# Antibody Fv variants against a WXG100 family protein

The target was a WXG100 family type VII secretion target from Gammaproteobacteria.

Target sequence (residues written without a prefix): MNKLNNITLTEYDFRQLNLMKETLGAYVENKIPLNVLIDRLRDLLDCLQDVNNEWKEQFYEHWLSLEQVYAVALDRNEPQSQYESYINDSVKGMDSLLGL

Starting Fv (heavy chain H: and light chain L:, each numbered sequentially): VH: EVQLQESGPSLVKPSQTLSLTCSVTGDSVTSDNWSWIRKFPGNKLEYMGYIFGNGLTYYHPSLKSRISITRDTSKNQYYLQLNSVTTEDTATYYCASTFSGVWGAGTTVTVSS VL: DIVLTQSPATLSVTPGDSVSLSCRASQSVSKLLHWYQQKSHESPRLLIKYATSRASGIPSRFSGSGSGTDFTLSINSVETEDFGMYFCQQLYNGTITFGGGTKLEIK

Co-folded model of the target and the binder:
């Protein structure tokens, strides 16, 4: 596991990582839909400046898995609830990486 | 280290089903998303579809009516079935891991009478 | 589908030259773009992950840049083993696509 709390973060990156955590929490609390979660996390991740590449790549793997599940649900015209266990796996992986 | 190896027939007749196997070593078939990709004569690559580590599948829309990707976690293998093949399905077929970016060596399949 | 357009189609160079290969996406793919090298009779080899990150074991003369729609693979001081095909791949959505390739050949 890449441990962000063992490296020096810029104030900007720290704020961006906290926004990512808040966005993930908002999804878990049903305050935003899945497509908004996907889009916001990608945008916030793209803005990170000094977070190491290994951490970002691990985050991208979880994000990509989430995007792919969403794409499958749309392609099949099926409710998101049928894919909840797949979504939760990705969300847990991202939450773990964000353990600030 | 992840390694992938394709196996199956090199010649298939039109209208038959193409069946290929990918054997995965160095990683569990449950730990990545696993894809089938083909390279046509003329070097065009087409992403055919993938199976998630948890078994969910996605298929390219142009193949959706005749493709199936399955897996056997006990053998650490995943499979391609392509039904109703035509000469246009002649290609080199690769299995590949999505996240690690490792590809098998490829297997050339010719569809001919 | 997201279309990836690679240019030039063929790039003829002398070993020691530095080159840049272009991949342009029809819509933003963020940084979700990989670069592969494929030599004759070999499987594709991952060079660059997520637009900018060199894969394990890839020489430092290879580098990637870009985000959104415009991406570049750079090879500083081309070596004889570098000749072959180069493909970009996008992973932005569930319909993963590839570019048409750039052939890097000896002048």
């Amino acid at each position: 596991m890449n441990k962000l709390n063992n490296i020096t973060l810029t104030e900007y990156d720290f704020r961006q990582l906290n926004l990512m955590k808040e966005t993930l929490g908002a999804y878990v609390e049903n305050k935003i839909p899945l497509n908004v979660l996907i889009d916001r996390l990608r945008d916030l991740l793209d803005c990170l400046q000094d977070v190491n590449n290994e951490w970002k790549e691990q985050f991208y793997e979880h994000w990509l898995s989430l995007e792919q599940v969403y794409a499958v649900a749309l392609d099949r015209n099926e409710p998101q609830s049928q894919y909840e266990s797949y979504i939760n796996d990705s969300v847990k992986g991202m939450d773990s990486l964000l353990g600030l | 280290e992840v390694q992938l190896q394709e196996s199956g027939p090199s010649l298939v007749k039109p209208s038959q089903t193409l069946s290929l196997t990918c054997s995965v070593t160095g990683d569990s078939v449950t730990s990545d998303n696993w894809s089938w990709i083909r390279k046509f004569p003329g070097n065009k690559l087409e992403y055919m579809g993938y199976i998630f580590g948890n078994g969910l599948t996605y298929y390219h829309p142009s193949l959706k009516s005749r493709i199936s990707i399955t897996r056997d976690t006990s053998k650490n293998q995943y499979y391609l079935q392509l039904n109703s093949v035509t000469t246009e399905d002649t290609a080199t077929y690769y299995c590949a891991s999505t996240f690690s970016g490792v590809w098998g060596a490829g297997t050339t399949v010719t569809v001919s009478s | 589908d997201i279309v990836l357009t690679q240019s030039p189609a063929t790039l003829s160079v002398t070993p020691g030259d530095s080159v840049s290969l272009s991949c342009r996406a029809s819509q933003s793919v963020s940084k979700l773009l990989h670069w592969y090298q494929q030599k004759s009779h070999e499987s594709p080899r991952l060079l660059i992950k997520y637009a900018t990150s060199r894969a394990s074991g890839i020489p430092s003369r290879f580098s990637g840049s870009g985000s959104g729609t415009d991406f570049t693979l750079s090879i500083n001081s081309v070596e004889t083993e570098d000749f072959g095909m180069y493909f970009c791949q996008q992973l932005y959505n569930g319909t993963i696509t590839f570019g048409g390739g750039t052939k890097l050949e000896i002048k």

All structures and binding effects were predicted from modelled interfaces, and none was measured.

## The light-chain loops and H:Tyr58

Trial 1, L:Leu32Trp in CDR-L1, was predicted to be neutral. The leucine had rested against target Tyr60 and Trp63. The larger indole kept Tyr60, exchanged Trp63 for Leu45 and hydrogen-bonded to Asp46, while L:Tyr50 lost its packing on Tyr60. Gains and losses apparently balanced, and the starting design remained the template, the best design so far.

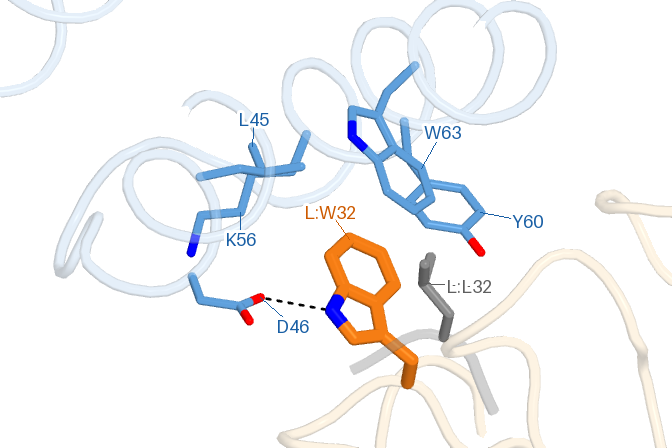
L:Leu32Trp near target Asp46, Tyr60 and Trp63, with the old side chain in gray, the new one in orange and target residues in blue. Throughout, dashed lines are the polar contacts of just the one model drawn; some don't hold up in repeat predictions, and the text doesn't count them.

Trial 2 combined H:Tyr58Phe + L:Tyr50Phe + L:Ser53Lys, in CDR-H2 and CDR-L2, and underperformed in silico. In the template, H:Tyr58 lay against Val72 and Asp75, L:Tyr50 lay against Glu57 and Tyr60, and L:Ser53 hydrogen-bonded to Glu57. The variant lacked the hydroxyls of all these side chains and added a positive charge. Its pose was unreliable, so the responsible replacement could not be identified.

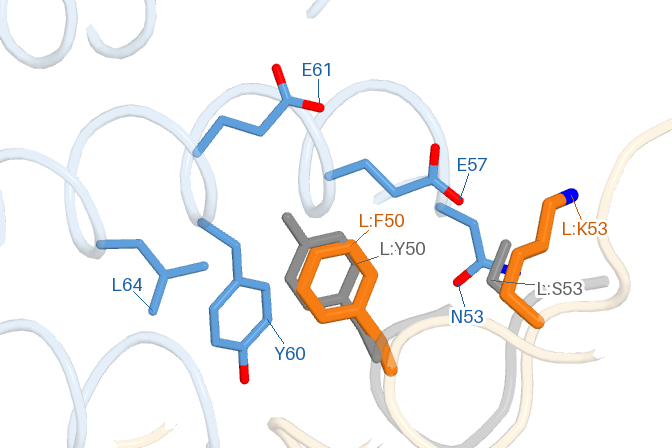
L:Tyr50Phe + L:Ser53Lys with target Asn53, Glu57 and Tyr60.

In trial 3, L:Gly94Met in CDR-L3 decreased predicted affinity. The glycine had only grazed Glu67 and Ala71, and the variant could not be placed with confidence. The loop may need glycine's flexibility or lack room for a long side chain.

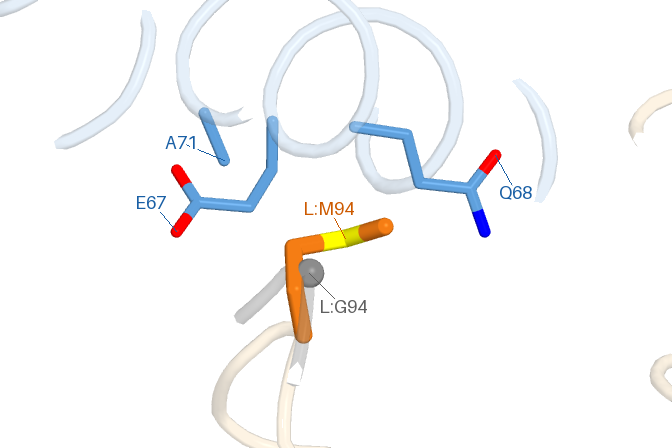
L:Gly94Met beside target Glu67, Gln68 and Ala71.

Trial 4 introduced L:Ser53Asn in CDR-L2, and computed binding went up. Serine had offered a hydrogen bond to Glu57, whereas the longer amide packed against and hydrogen-bonded to both Glu57 and target Asn53. Its greater reach probably helped. L:Leu32 and L:Tyr50 also met Leu64, and the backbone of L:Asn93 bonded to Glu67. This variant became the template.

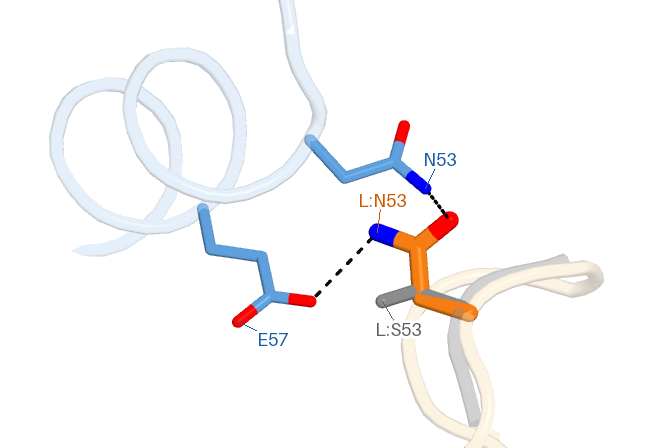
L:Ser53Asn with target Asn53 and Glu57.

## CDR-H2 and CDR-L1

Trial 5, H:Asn54Glu + H:Tyr58Leu + L:Ser30Asn, outperformed the template in silico. In CDR-H2, packing of H:Asn54 on Tyr86 gave way to a backbone hydrogen bond, and H:Leu58 covered Val72 and Asp75 as the tyrosine had. In CDR-L1, L:Asn30 stayed against Arg42 and bonded to Asp43 instead of Asp46, which L:Lys31 now engaged. L:Asn53 lost its bond to Glu57. The gain could not be assigned to any one replacement, and all three were carried forward.

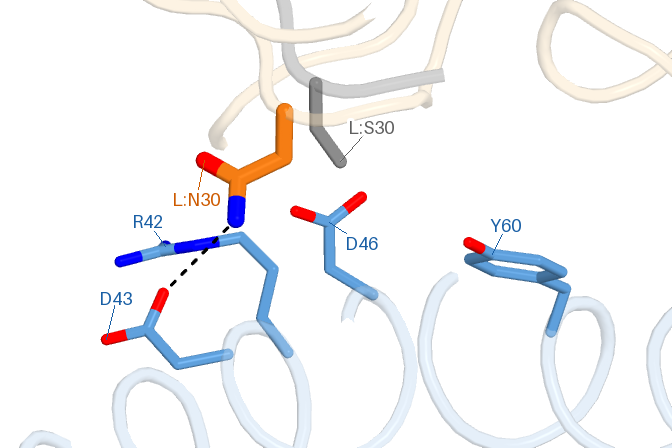
L:Ser30Asn with target Arg42, Asp43 and Asp46.

The calculation favored H:Gly53Leu, tested in CDR-H2 in trial 6. Glycine had scarcely reached Tyr86, while leucine packed against it, probably burying nonpolar surface that had been left open. L:Asn30 gained a hydrogen bond to Asp46, although L:Ser67 lost its own and H:Glu54 lost its backbone bond to Tyr86. The leucine was added to the template.

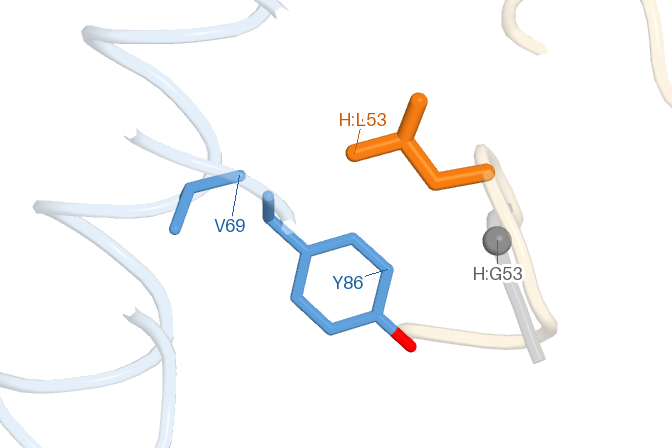
H:Gly53Leu beside target Val69 and Tyr86.

## The light-chain loops and adjoining CDR-H2

Trial 7 placed L:Ile96Phe in CDR-L3 and was predicted to be deleterious. Isoleucine had no consistent contact with the target, and the ring only brushed Gln68. Hydrogen bonds from L:Asn30 to Arg42 and Asp46 disappeared, as did that from the L:Asn93 backbone to Glu67. The extra bulk may have shifted the light-chain loops for little return.

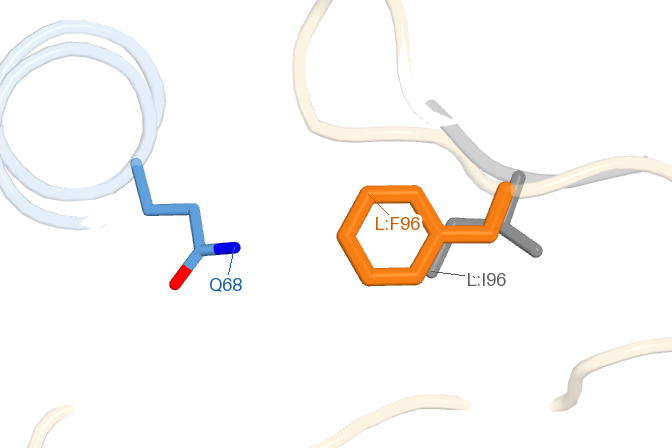
L:Ile96Phe near target Gln68.

With L:Asn30Asp in CDR-L1, trial 8, computed binding went down. The neutral amide, able to both donate and accept hydrogen bonds, had engaged Arg42, Asp43 and Asp46. Aspartate formed a salt bridge with Arg42 but lost the bonds to the acidic residues and brought a negative charge close to Asp43. In this patch of mixed charge, the repulsion and lost bonds probably outweighed the salt bridge.

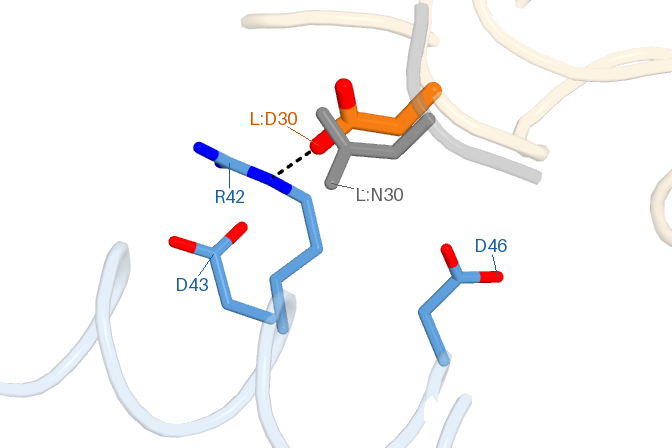
L:Asn30Asp among target Arg42, Asp43 and Asp46.

Trial 9, H:Tyr50Asp + H:Leu56Ile + L:Tyr50Arg, sharply decreased predicted affinity. H:Tyr50 had packed on Gln68, H:Leu56 on Tyr83 and Tyr86, and L:Tyr50 on Glu57, Tyr60 and Leu64. No dependable pose emerged. Exchanging interface rings for charged groups was a plausible cause, but it could not be separated from the altered branching at H:56.

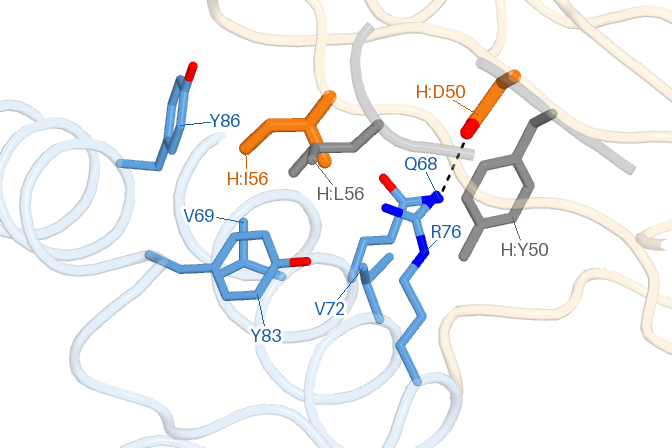
H:Leu56Ile + H:Tyr50Asp with target Gln68, Val72, Tyr83 and Tyr86.

In trial 10, the CDR-L2 reversion L:Asn53Ser was disfavored by the calculation. Serine kept the contact with target Asn53 and restored the hydrogen bond to Glu57, but L:Asn30 lost its bonds to Arg42 and Asp46, and L:Asn93 its bond to Glu67. The result agreed with trial 4 and suggested that bonding to Glu57 was not what made this position useful.

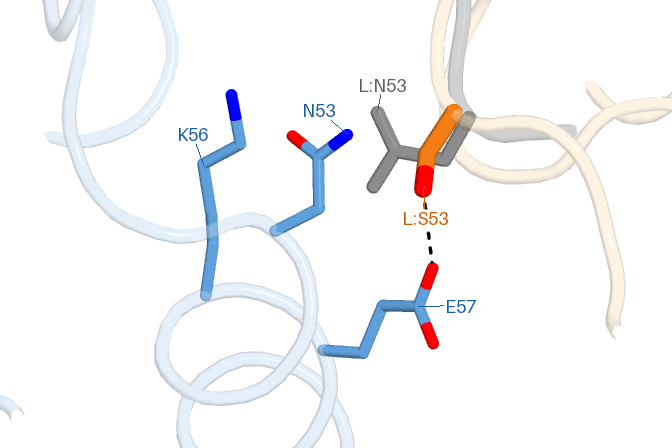
L:Asn53Ser with target Asn53, Lys56 and Glu57.

L:Asn53Phe, in trial 11, left predicted affinity essentially unchanged. The asparagine had packed only on target Asn53, whereas the ring also spread over Lys56, Glu57 and Tyr60, and L:Leu32 lost contact with Arg42. The position thus appeared to accept either a polar or an aromatic group larger than serine. The template kept asparagine.

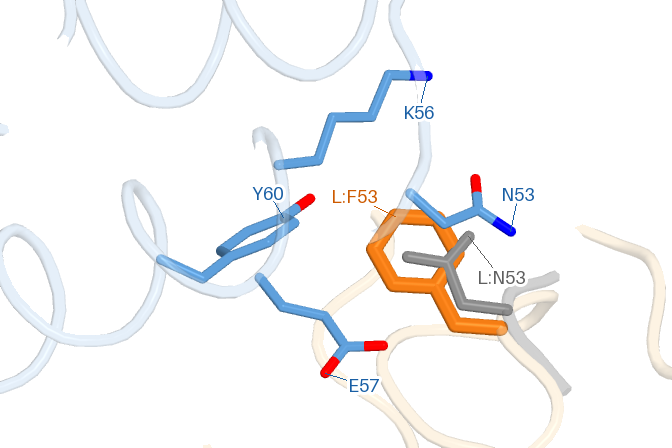
L:Asn53Phe with target Asn53, Lys56, Glu57 and Tyr60.

## CDR-H2 and the surrounding loops

Trial 12, H:Leu53Tyr in CDR-H2, underperformed in silico. Tyrosine retained the leucine's contact with Tyr86, added packing on Ser65 and Val69, and hydrogen-bonded to Ser90. Elsewhere, L:Asn30 lost its bond to Arg42. The richer local contacts did not explain the decline, though together with trial 6 the result suggested a preference for a medium-sized aliphatic side chain.

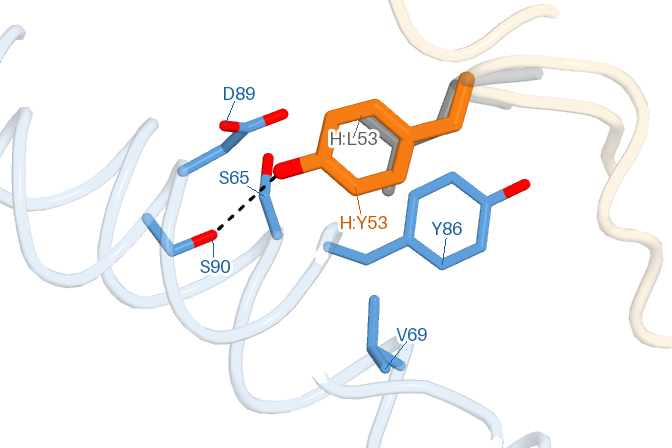
H:Leu53Tyr with target Ser65, Val69, Tyr86 and Ser90.

Trial 13 combined H:Leu53Asn + H:Thr57Arg + H:Phe99Gly and was predicted to be strongly deleterious. In the template, H:Leu53 packed on Tyr86, H:Thr57 hydrogen-bonded to Arg76, and H:Phe99 of CDR-H3 lay against Glu61 and Leu64. The variant gave up nonpolar side chains and put a positive charge where the threonine had met Arg76. Any of these changes could have contributed, and the pose was too uncertain to distinguish them.

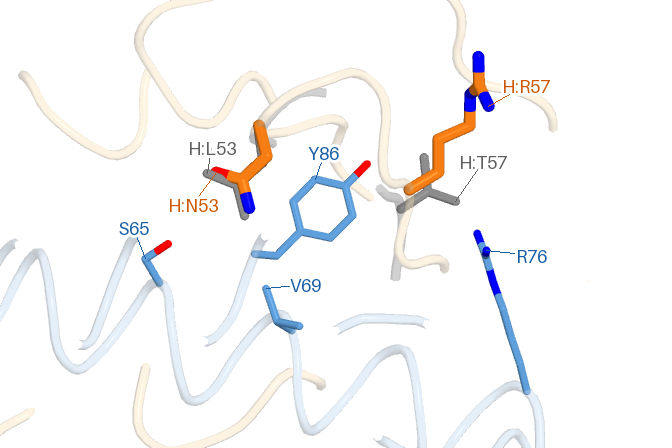
H:Thr57Arg + H:Leu53Asn with target Val69, Arg76 and Tyr86.

Computed binding fell steeply in trial 14, with H:Phe52Met in CDR-H2. The phenyl ring had spanned Gln68, Val69 and Val72, and methionine no longer reached Val72. H:Leu53 also came away from Tyr86 and H:Leu58 from Ala71, while H:Glu54 approached the like-charged Asp89. The rigid ring probably seated the whole loop against the target helix in a way that a flexible chain could not.

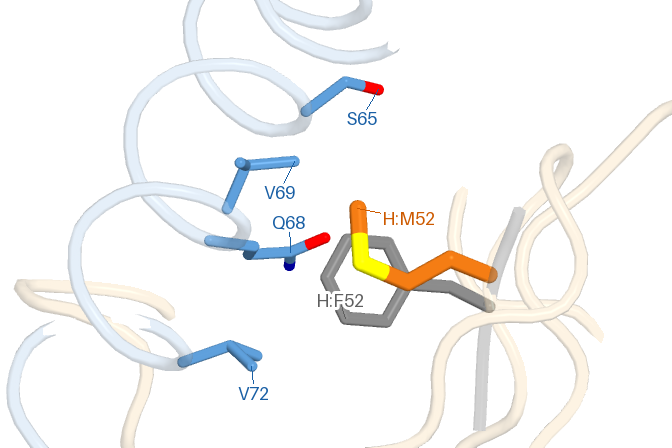
H:Phe52Met with target Gln68, Val69 and Val72.

In trial 15, L:Asn93Ser in CDR-L3 decreased predicted affinity. The asparagine had bonded to Glu67 through its backbone, whereas serine made only marginal contact there, and L:Asn30 lost its bonds to Arg42 and Asp46. Since serine has the same backbone groups, the side chain probably acted indirectly, by positioning the loop.

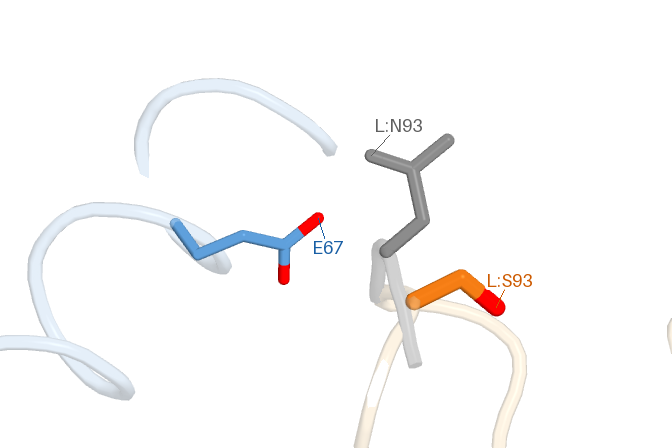
L:Asn93Ser near target Glu67.

The calculation strongly disfavored trial 16, H:Tyr50Leu + H:Phe52Leu + L:Tyr50Phe. H:Leu50 hardly reached Gln68, on which the tyrosine had packed. H:Leu52 kept Gln68 and Val69 but missed Val72, as methionine had, and L:Phe50 kept Glu57 and Tyr60 but lost Leu64. H:Leu53, H:Leu58 and H:Phe99 also lost packing. The pattern was consistent with a need for aromatic rings in CDR-H2, although the individual effects were not resolved.

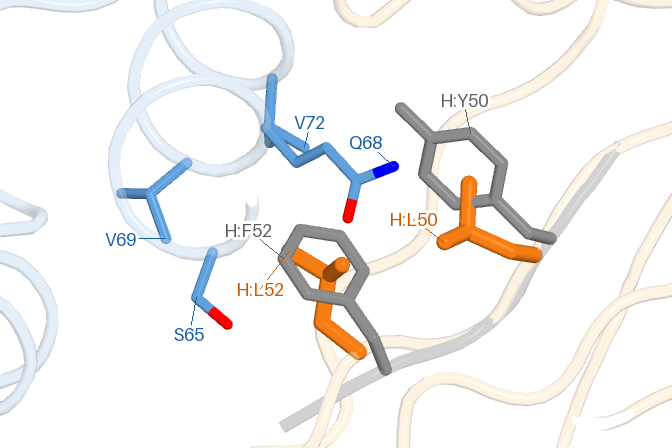
H:Phe52Leu + H:Tyr50Leu with target Gln68, Val69 and Val72.

With H:Leu58Pro in CDR-H2, trial 17, predicted affinity dropped markedly. Leucine had covered Ala71, Val72 and Asp75, and the variant yielded no trustworthy pose. Proline has a shorter reach, lacks a backbone NH and restricts the chain, so it may have both removed packing and distorted the strand.

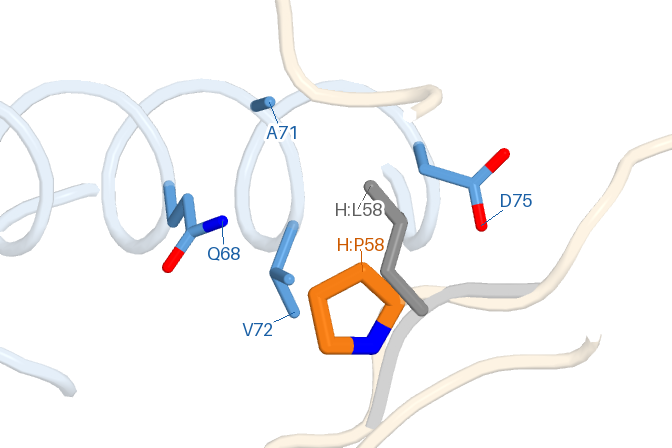
H:Leu58Pro with target Ala71, Val72 and Asp75.

Trial 18, H:Tyr50Asp + H:Leu58Val + L:Tyr50Asn, underperformed by a wide margin in silico. Each replacement shortened a packing side chain: H:Tyr50 at Gln68, H:Leu58 at Ala71, Val72 and Asp75, and L:Tyr50 at Glu57, Tyr60 and Leu64. The binding mode could not be modelled confidently. As in trial 9, losing both tyrosines was a likely but unisolated cause.

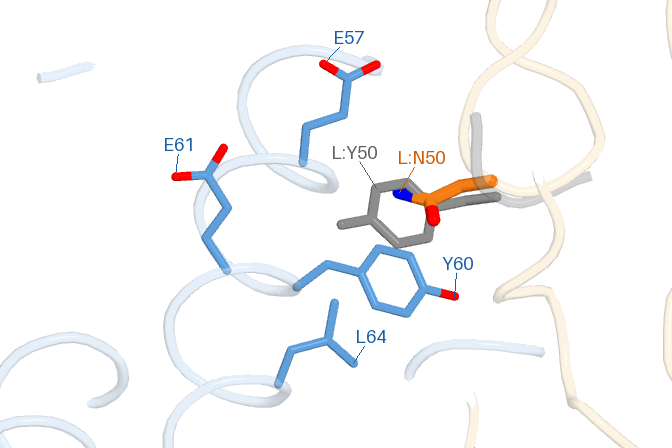
L:Tyr50Asn with target Glu57, Tyr60 and Leu64, the variant being laid onto the earlier design's pose.

## The complete interface

The best design was that of trial 6, carrying H:Gly53Leu + H:Asn54Glu + H:Tyr58Leu + L:Ser30Asn + L:Ser53Asn. It far outperformed the starting Fv in silico, and its interface was modelled with confidence.

Final Fv: VH: EVQLQESGPSLVKPSQTLSLTCSVTGDSVTSDNWSWIRKFPGNKLEYMGYIFLEGLTLYHPSLKSRISITRDTSKNQYYLQLNSVTTEDTATYYCASTFSGVWGAGTTVTVSS VL: DIVLTQSPATLSVTPGDSVSLSCRASQSVNKLLHWYQQKSHESPRLLIKYATNRASGIPSRFSGSGSGTDFTLSINSVETEDFGMYFCQQLYNGTITFGGGTKLEIK

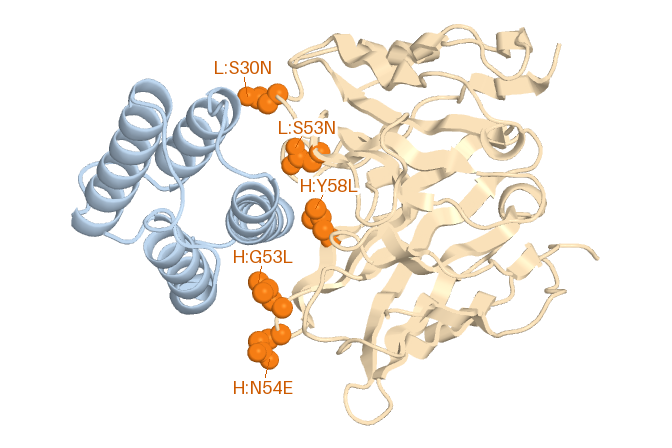
The whole final complex, with the target in pale blue, the binder in pale orange and side chains that differ from the start as orange spheres.

On the heavy chain, the predictions favored close, mostly nonpolar packing along the target helices. They supported an aromatic ring at H:52 across Gln68, Val69 and Val72, and leucine at H:53 against Tyr86. Leucine at H:58 covered Ala71, Val72 and Asp75. H:Tyr50, H:Leu56, H:Phe99 and L:Tyr50 supplied further packing, though they were replaced only in combinations. Polar contacts joined H:Asn33 to Gln68 and H:Thr57 to Arg76, and the untested framework residues H:Lys64 and L:Lys49 formed salt bridges with Asp75 and Glu57.

On the light chain, the predictions favored a neutral amide at L:30 facing Arg42, Asp43 and Asp46, asparagine or phenylalanine at L:53, and leucine or tryptophan at L:32 against Tyr60. They also favored keeping L:Asn93 and L:Gly94, whose backbones bonded to Glu67.

The calculations argued against a negative charge at L:30, methionine at H:52, tyrosine at H:53, proline at H:58, serine at L:53 or L:93, added bulk at L:94 or L:96, and combinations that replaced the interface tyrosines at H:50 and L:50. Additional local contacts did not by themselves raise predicted affinity, and the favored designs gained theirs while keeping the central aromatic packing intact.